Student: One phenylalanine on a strand of the target, the bacterial integration host factor beta subunit, is ringed by side chains from two helices of a 75-residue minibinder. How do edits to that binder fare?

The target sequence is MTKSELIDAVAKRTKITKSRAELVVNCIFETMTTSLERGEGIEIRGFGSFTVRDYKPYNGRNPRTGKPVPVPEKRLPFFKVGKELKELVNQGTGPISEDDDDDDDDDVTSEDDDSEG

The starting binder is SSSETLKKIKKKLFKLMSRPNFDEETREEFDDLVKEYEKEFNKVLKKAYKEFEEEGDSSPAAAAFAILVALLLLA

Tutor: That residue is the target's Phe47. Every structure and binding outcome here is predicted, not measured. Each trial edits the binder and is compared with the best design so far, the template.

Student: The first trial puts tyrosine in place of Pro60, which rests against the target's Leu36 and Glu37.

Tutor: The calculation favors it, and it becomes the template. Tyr60 keeps both neighbors, reaches the target's Val52 and Arg75, and hydrogen bonds to that arginine. A long ring with a polar tip seems to suit this partly greasy, partly charged patch.

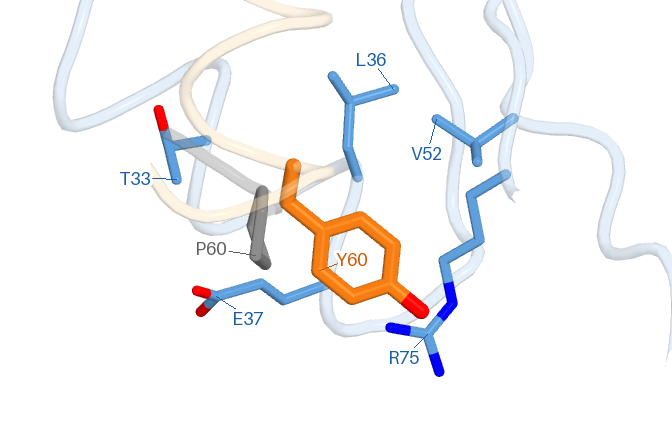
Tyrosine in place of Pro60 near target Leu36, Glu37, Val52 and Arg75, with the old side chain gray, the new one orange and target residues blue. Here and below, any dashes link polar atoms that lie close in one sampled model; a bond that most other predictions lack is treated as absent in the text.

Student: What about alanine in place of Phe65, with histidine in place of Leu71? Phe65 touches the target's Lys3, Leu6 and Phe29, and Leu71 its Ile44 and Phe50.

Tutor: The pair is predicted to weaken binding greatly, leaving no reliable model of the complex. Removing a ring and putting a polar group among hydrophobic residues could each be costly.

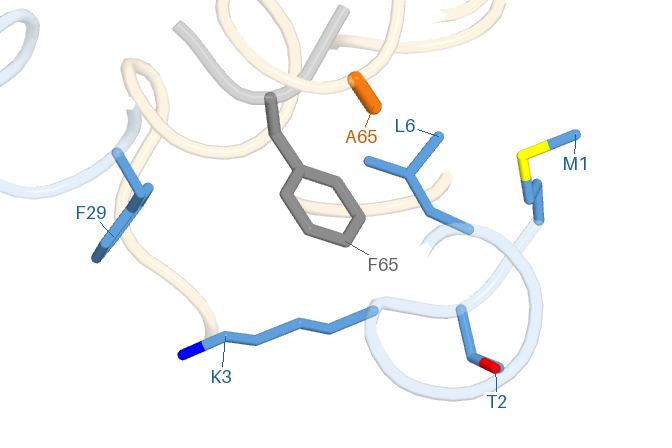
Alanine in place of Phe65, with target Met1, Lys3, Leu6 and Phe29.

Student: Next comes aspartate in place of Glu51, which hydrogen bonds to the backbone of target Met1.

Tutor: Predicted binding is about the same, so the template stays. The shorter acid loses that bond, which suggests it contributes little.

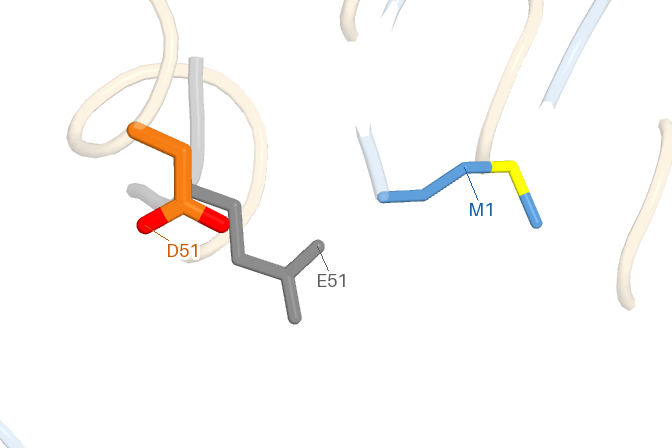
Aspartate in place of Glu51, beside target Met1.

Student: Now take methionine in place of both Phe30 and Ala64. Phe30 lies on the target's Leu85 and Val89, and Ala64 against its Phe29, Met32 and Thr33.

Tutor: This is strongly disfavored by the calculation, which finds no dependable binding position. Methionine may not fit where alanine sits so close to a target helix, though this trial cannot separate the edits.

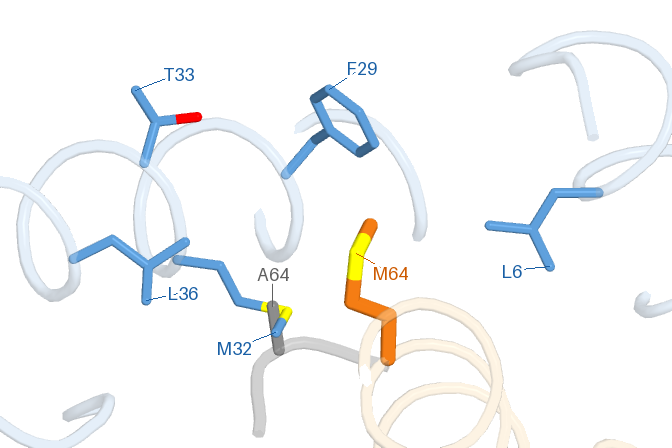
Methionine in place of Ala64, with target Phe29, Met32, Thr33 and Leu36.

Student: And tryptophan in place of Lys39, which has no lasting contact with the target?

Tutor: The prediction hardly moves, and the edit is dropped. Tryptophan finds no steady partner either, so its large hydrophobic surface apparently goes unused.

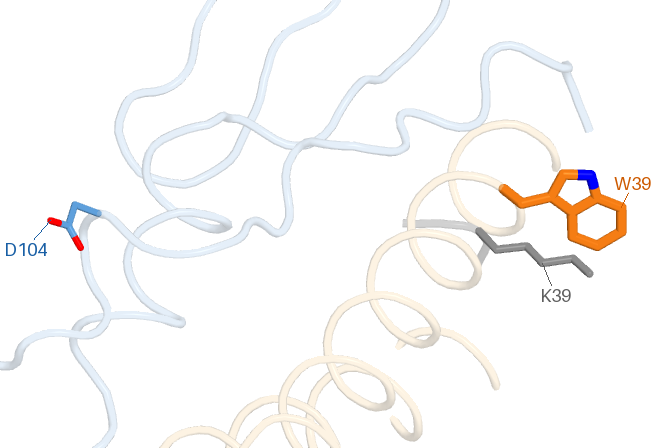
Tryptophan in place of Lys39, with target Asp104.

Student: Another trial has asparagine in place of Lys8, methionine in place of Phe30, glutamate in place of Lys39 and isoleucine in place of Lys43. Only Phe30 touches the target, at Leu85 and Val89.

Tutor: Predicted binding is essentially unchanged, and the template stands. Met30 keeps Val89 but loses Leu85, while the others stay off the interface. Since Met30 is tolerated here, suspicion in the double methionine trial shifts to Met64.

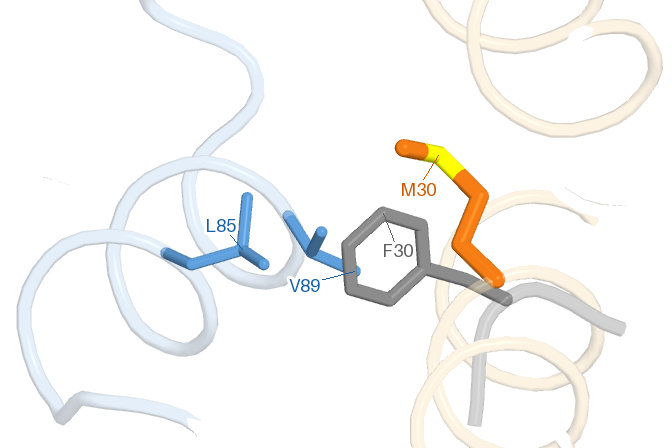
Methionine in place of Phe30, with target Leu85 and Val89.

Student: Consider lysine in place of Arg19, aspartate in place of Ser59, glutamine in place of Ala61 and methionine in place of Leu68. Arg19 has no steady partner. Ser59 touches target Arg75, Ala61 target Phe29, and Leu68 target Leu6, Ile28, Phe29 and Met32.

Tutor: Together they are predicted to strengthen binding, and all four enter the template. Asp59 forms a salt bridge with Arg75, Gln61 and Met68 keep the same neighbors, and Lys19 stays free. The charge pairing is a plausible reason, but no trial isolates it.

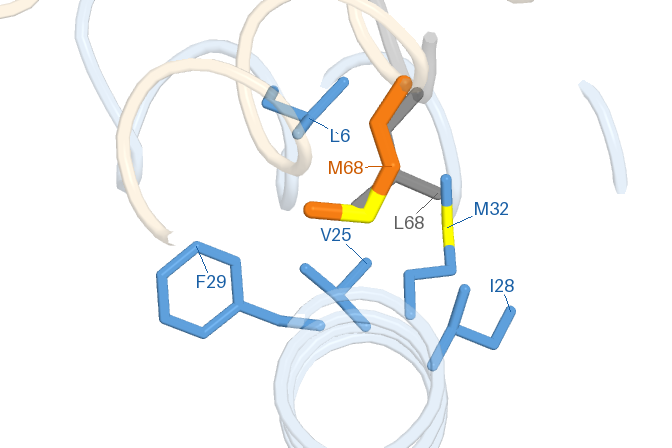
Methionine in place of Leu68, among target Leu6, Val25, Ile28, Phe29 and Met32.

Student: How about lysine in place of Arg27 and leucine in place of Ala64? Arg27 hydrogen bonds to target Asn90, and Ala64 still faces target Phe29, Met32 and Thr33.

Tutor: The calculation heavily disfavors them and cannot place the binder with confidence. Leucine suits a greasy surface chemically, so size is the likelier problem at 64, although losing the arginine could contribute.

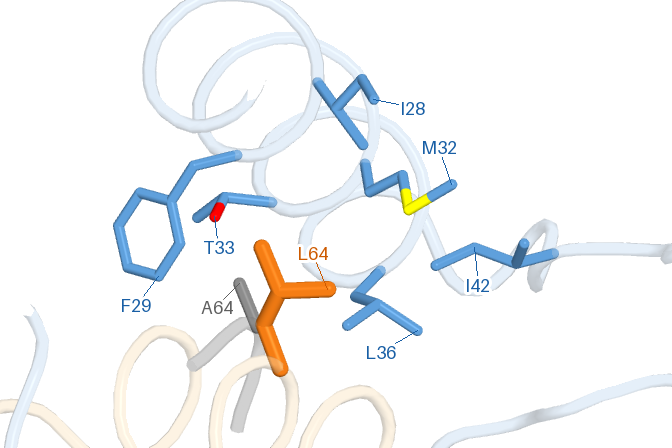
Leucine in place of Ala64, with target Phe29, Met32, Thr33 and Leu36.

Student: Then there is valine in place of Met17, with methionine in place of Phe41. Met17 grazes the target's Leu88 and Val89, while Phe41 meets its Phe47, Phe50 and Phe79.

Tutor: This pair is favored by the calculation and carried forward. Val17 settles on target Leu85, and Met41 keeps Phe50 and Phe79 but leaves Phe47. The binder's Phe14 now reaches Phe47, and its Ala70 reaches Phe50. Perhaps the slimmer side chains let the helices nestle closer, though neither edit can take sole credit.

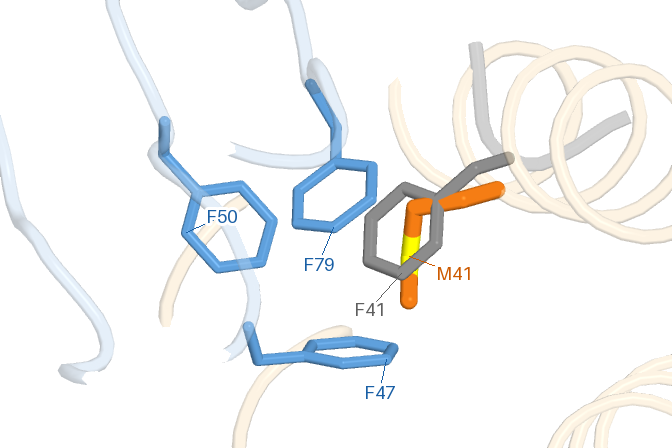
Methionine in place of Phe41, with target Phe47, Phe50 and Phe79.

Student: What follows from phenylalanine in place of Tyr37 and lysine in place of Tyr60? Tyr37 contacts target Phe47 and Phe79. Tyr60 contacts target Leu36, Glu37 and Val52 and hydrogen bonds to Arg75.

Tutor: Binding is predicted to weaken, so both tyrosines stay. Phe37 keeps its partners, but Lys60 gives up the hydrogen bond and brings a positive charge close to Arg75. That repulsion is the more likely cause.

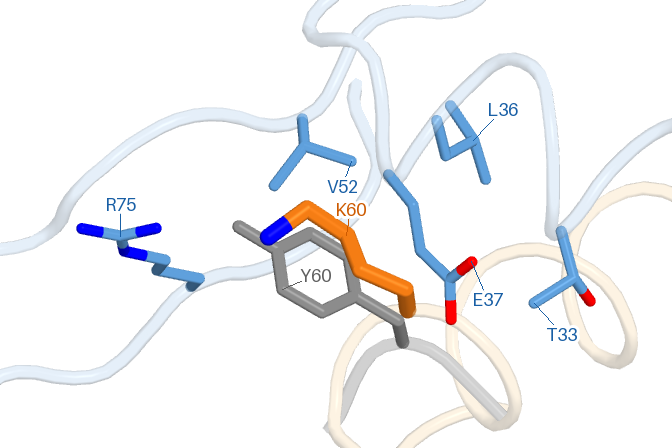
Lysine in place of Tyr60, near target Leu36, Glu37, Val52 and Arg75.

Student: Here is valine in place of Asn42, arginine in place of Ser58, tryptophan in place of Ala64 and methionine in place of Leu71. Asn42 touches target Phe78 and hydrogen bonds to the backbone of Phe79, and Ser58 has no steady partner. Ala64 and Leu71 sit as before, by target Met32 and Phe50 respectively.

Tutor: The set is sharply disfavored by the calculation, with no trustworthy complex. Tryptophan probably crowds position 64, and valine's side chain cannot make asparagine's hydrogen bond, but the blame cannot be divided.

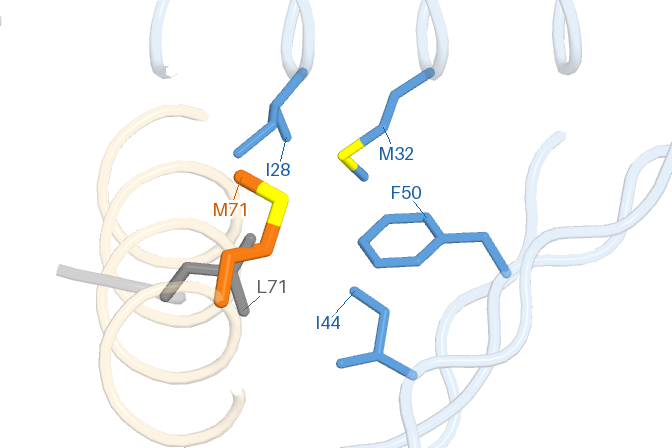
Methionine in place of Leu71, with target Ile28, Met32, Ile44 and Phe50.

Student: Next is methionine in place of Glu53 and serine in place of Ala63. Glu53 makes no steady contact, and Ala63 touches target Pro77.

Tutor: These are predicted to strengthen binding, and the template takes both. Ser63 still touches Pro77 and Met53 has no steady partner, so the contacts do not explain the gain.

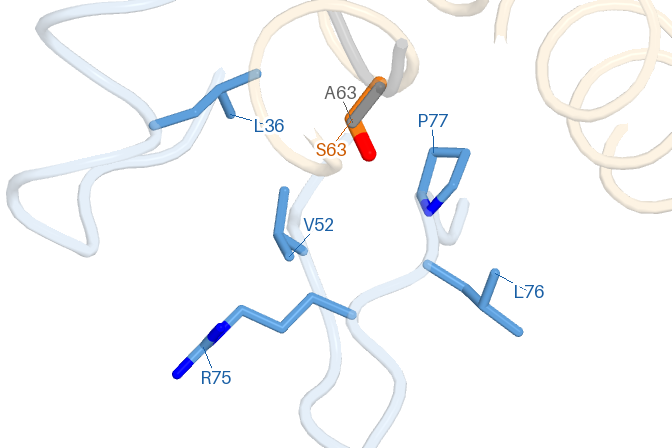
Serine in place of Ala63, near target Val52, Arg75, Leu76 and Pro77.

Student: And serine in place of Asn21, with lysine in place of Glu25? Neither original residue steadily touches the target.

Tutor: The calculation sees little difference, and neither is kept. Ser21 only brushes target Gly92 and Lys25 stays clear, so both seem peripheral.

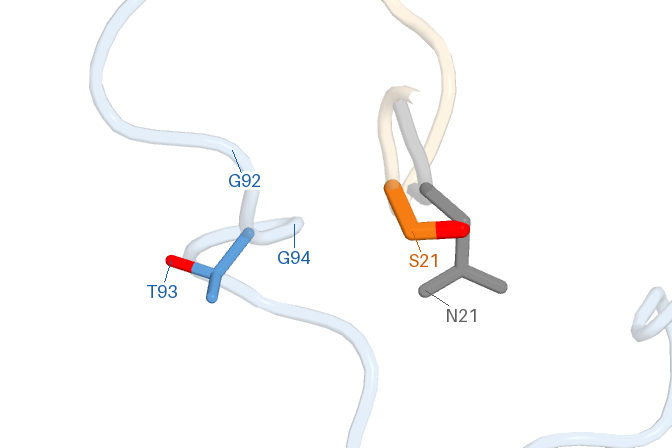
Serine in place of Asn21 near target Gly92, Thr93 and Gly94, with the old binder laid onto the new pose.

Student: Suppose we have methionine in place of Val34, which rests on target Val81, and tyrosine in place of Asp57, which has no lasting partner.

Tutor: The calculation disfavors that, so the template holds. Met34 adds target Leu85 and Tyr57 skims target Lys3. However, the binder's Lys10 and Phe14 lose target Phe47, and its Phe52 trades target Phe29 for Thr2 and Lys3. The added bulk may shift the binder off better contacts.

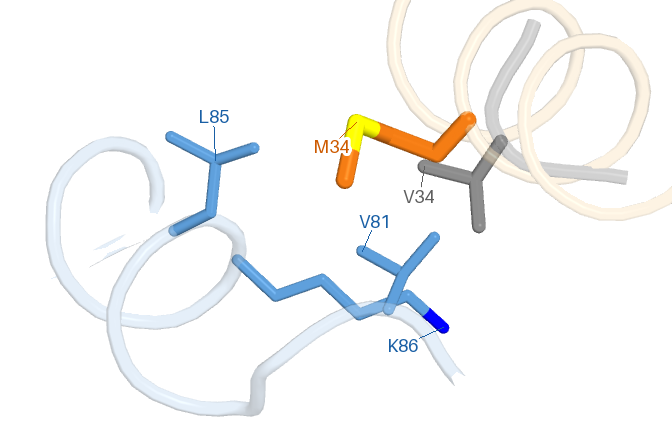
Methionine in place of Val34, with target Val81, Leu85 and Lys86.

Student: What about histidine in place of Lys46, currently without a steady contact, and methionine in place of Ser63, beside target Pro77?

Tutor: They are predicted to weaken binding considerably. His46 hydrogen bonds to the backbone of Pro77, and Met63 spreads across target Val52, Arg75, Leu76 and Pro77. Yet the binder's Asp59 loses its packing against Arg75, and its Tyr60 loses Val52. Methionine may be displacing useful neighbors, though histidine's part is unresolved.

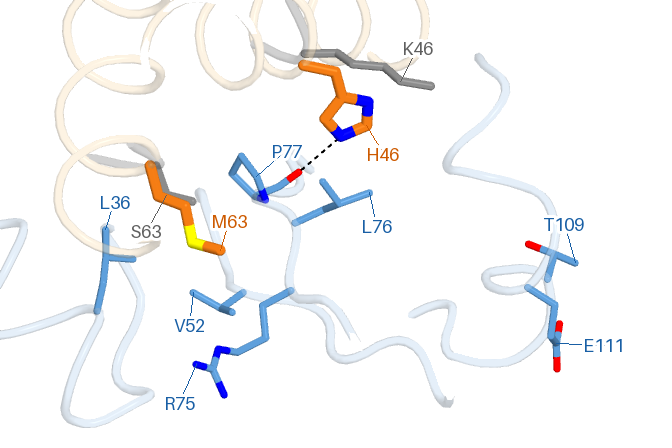
Methionine in place of Ser63 and histidine in place of Lys46, with target Val52, Arg75, Leu76 and Pro77.

Student: Now take valine in place of both Phe65 and Met68. Phe65 covers the target's Met1, Thr2, Lys3 and Leu6, and Met68 its Leu6, Val25, Ile28, Phe29 and Met32.

Tutor: The calculation disfavors this by a wide margin. Val65 touches only Phe29, Val68 only Phe29 and Met32, and the binder's Leu72 loses its backbone hydrogen bond to target Arg13. Valine is probably too short to fill this pocket, and it is also a poor helix former.

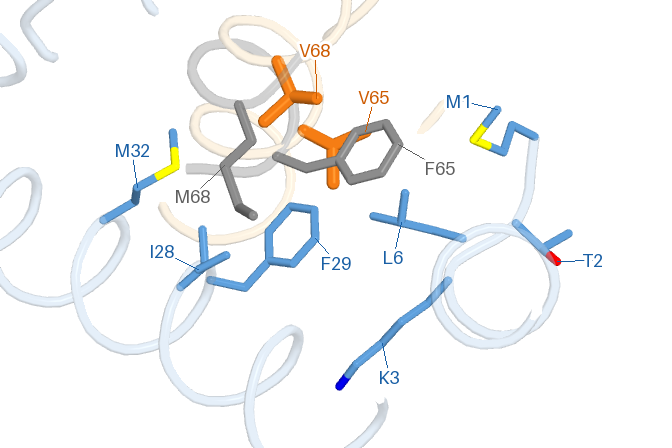
Valine in place of Phe65 and Met68, with target Met1, Lys3, Leu6, Ile28, Phe29 and Met32.

Student: How about leucine in place of Glu38 and lysine in place of Ala64? Glu38 lies along target Lys80 and hydrogen bonds to the backbone of Val81, while Ala64 faces target Phe29, Met32 and Thr33.

Tutor: Binding is predicted to weaken drastically, and no convincing arrangement emerges. Leucine cannot supply that hydrogen bond, and lysine would push a long, charged chain into a snug, largely hydrophobic spot. Either could be responsible.

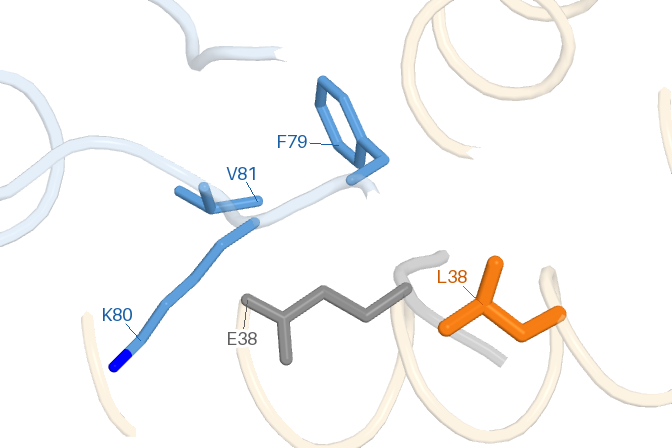
Leucine in place of Glu38 near target Phe79, Lys80 and Val81, with the variant laid onto the earlier design's pose.

Student: Which design comes out best overall?

Tutor: The template that gains Met53 and Ser63, which also carries Val17, Lys19, Met41, Asp59, Tyr60, Gln61 and Met68. The calculation strongly favors it over the start and models its interface confidently.

Its sequence is SSSETLKKIKKKLFKLVSKPNFDEETREEFDDLVKEYEKEMNKVLKKAYKEFMEEGDSDYQASAFAIMVALLLLA

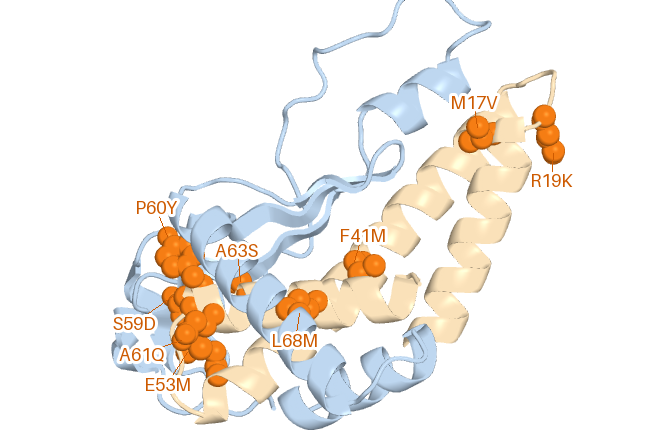
The whole final complex, with the target pale blue, the binder pale orange and side chains that differ from the start as orange spheres.

Student: So what does this target want from a binder?

Tutor: The predictions favor broad hydrophobic coverage. Large side chains at binder positions 65 and 68 fill the pocket around target Leu6 and Phe29. The binder's Phe14, Tyr37, Met41, Leu45 and Leu71 cover the cluster of target Phe47, Phe50 and Phe79, where a flexible methionine can stand in for a ring at 41.

At the edges, they favor tyrosine at 60 and, less certainly, aspartate at 59, both engaging target Arg75. The binder's Glu38, Asn42 and Tyr49 hydrogen bond to the target's backbone in the best design and look worth keeping.

Position 64 appears to need a very small residue. Every trial enlarging it loses a reliable complex, although each includes another edit. The predictions also argue against bulk at 63, positive charge at 60, and shrinking 65 and 68, even when the replacement touches the target somewhere new.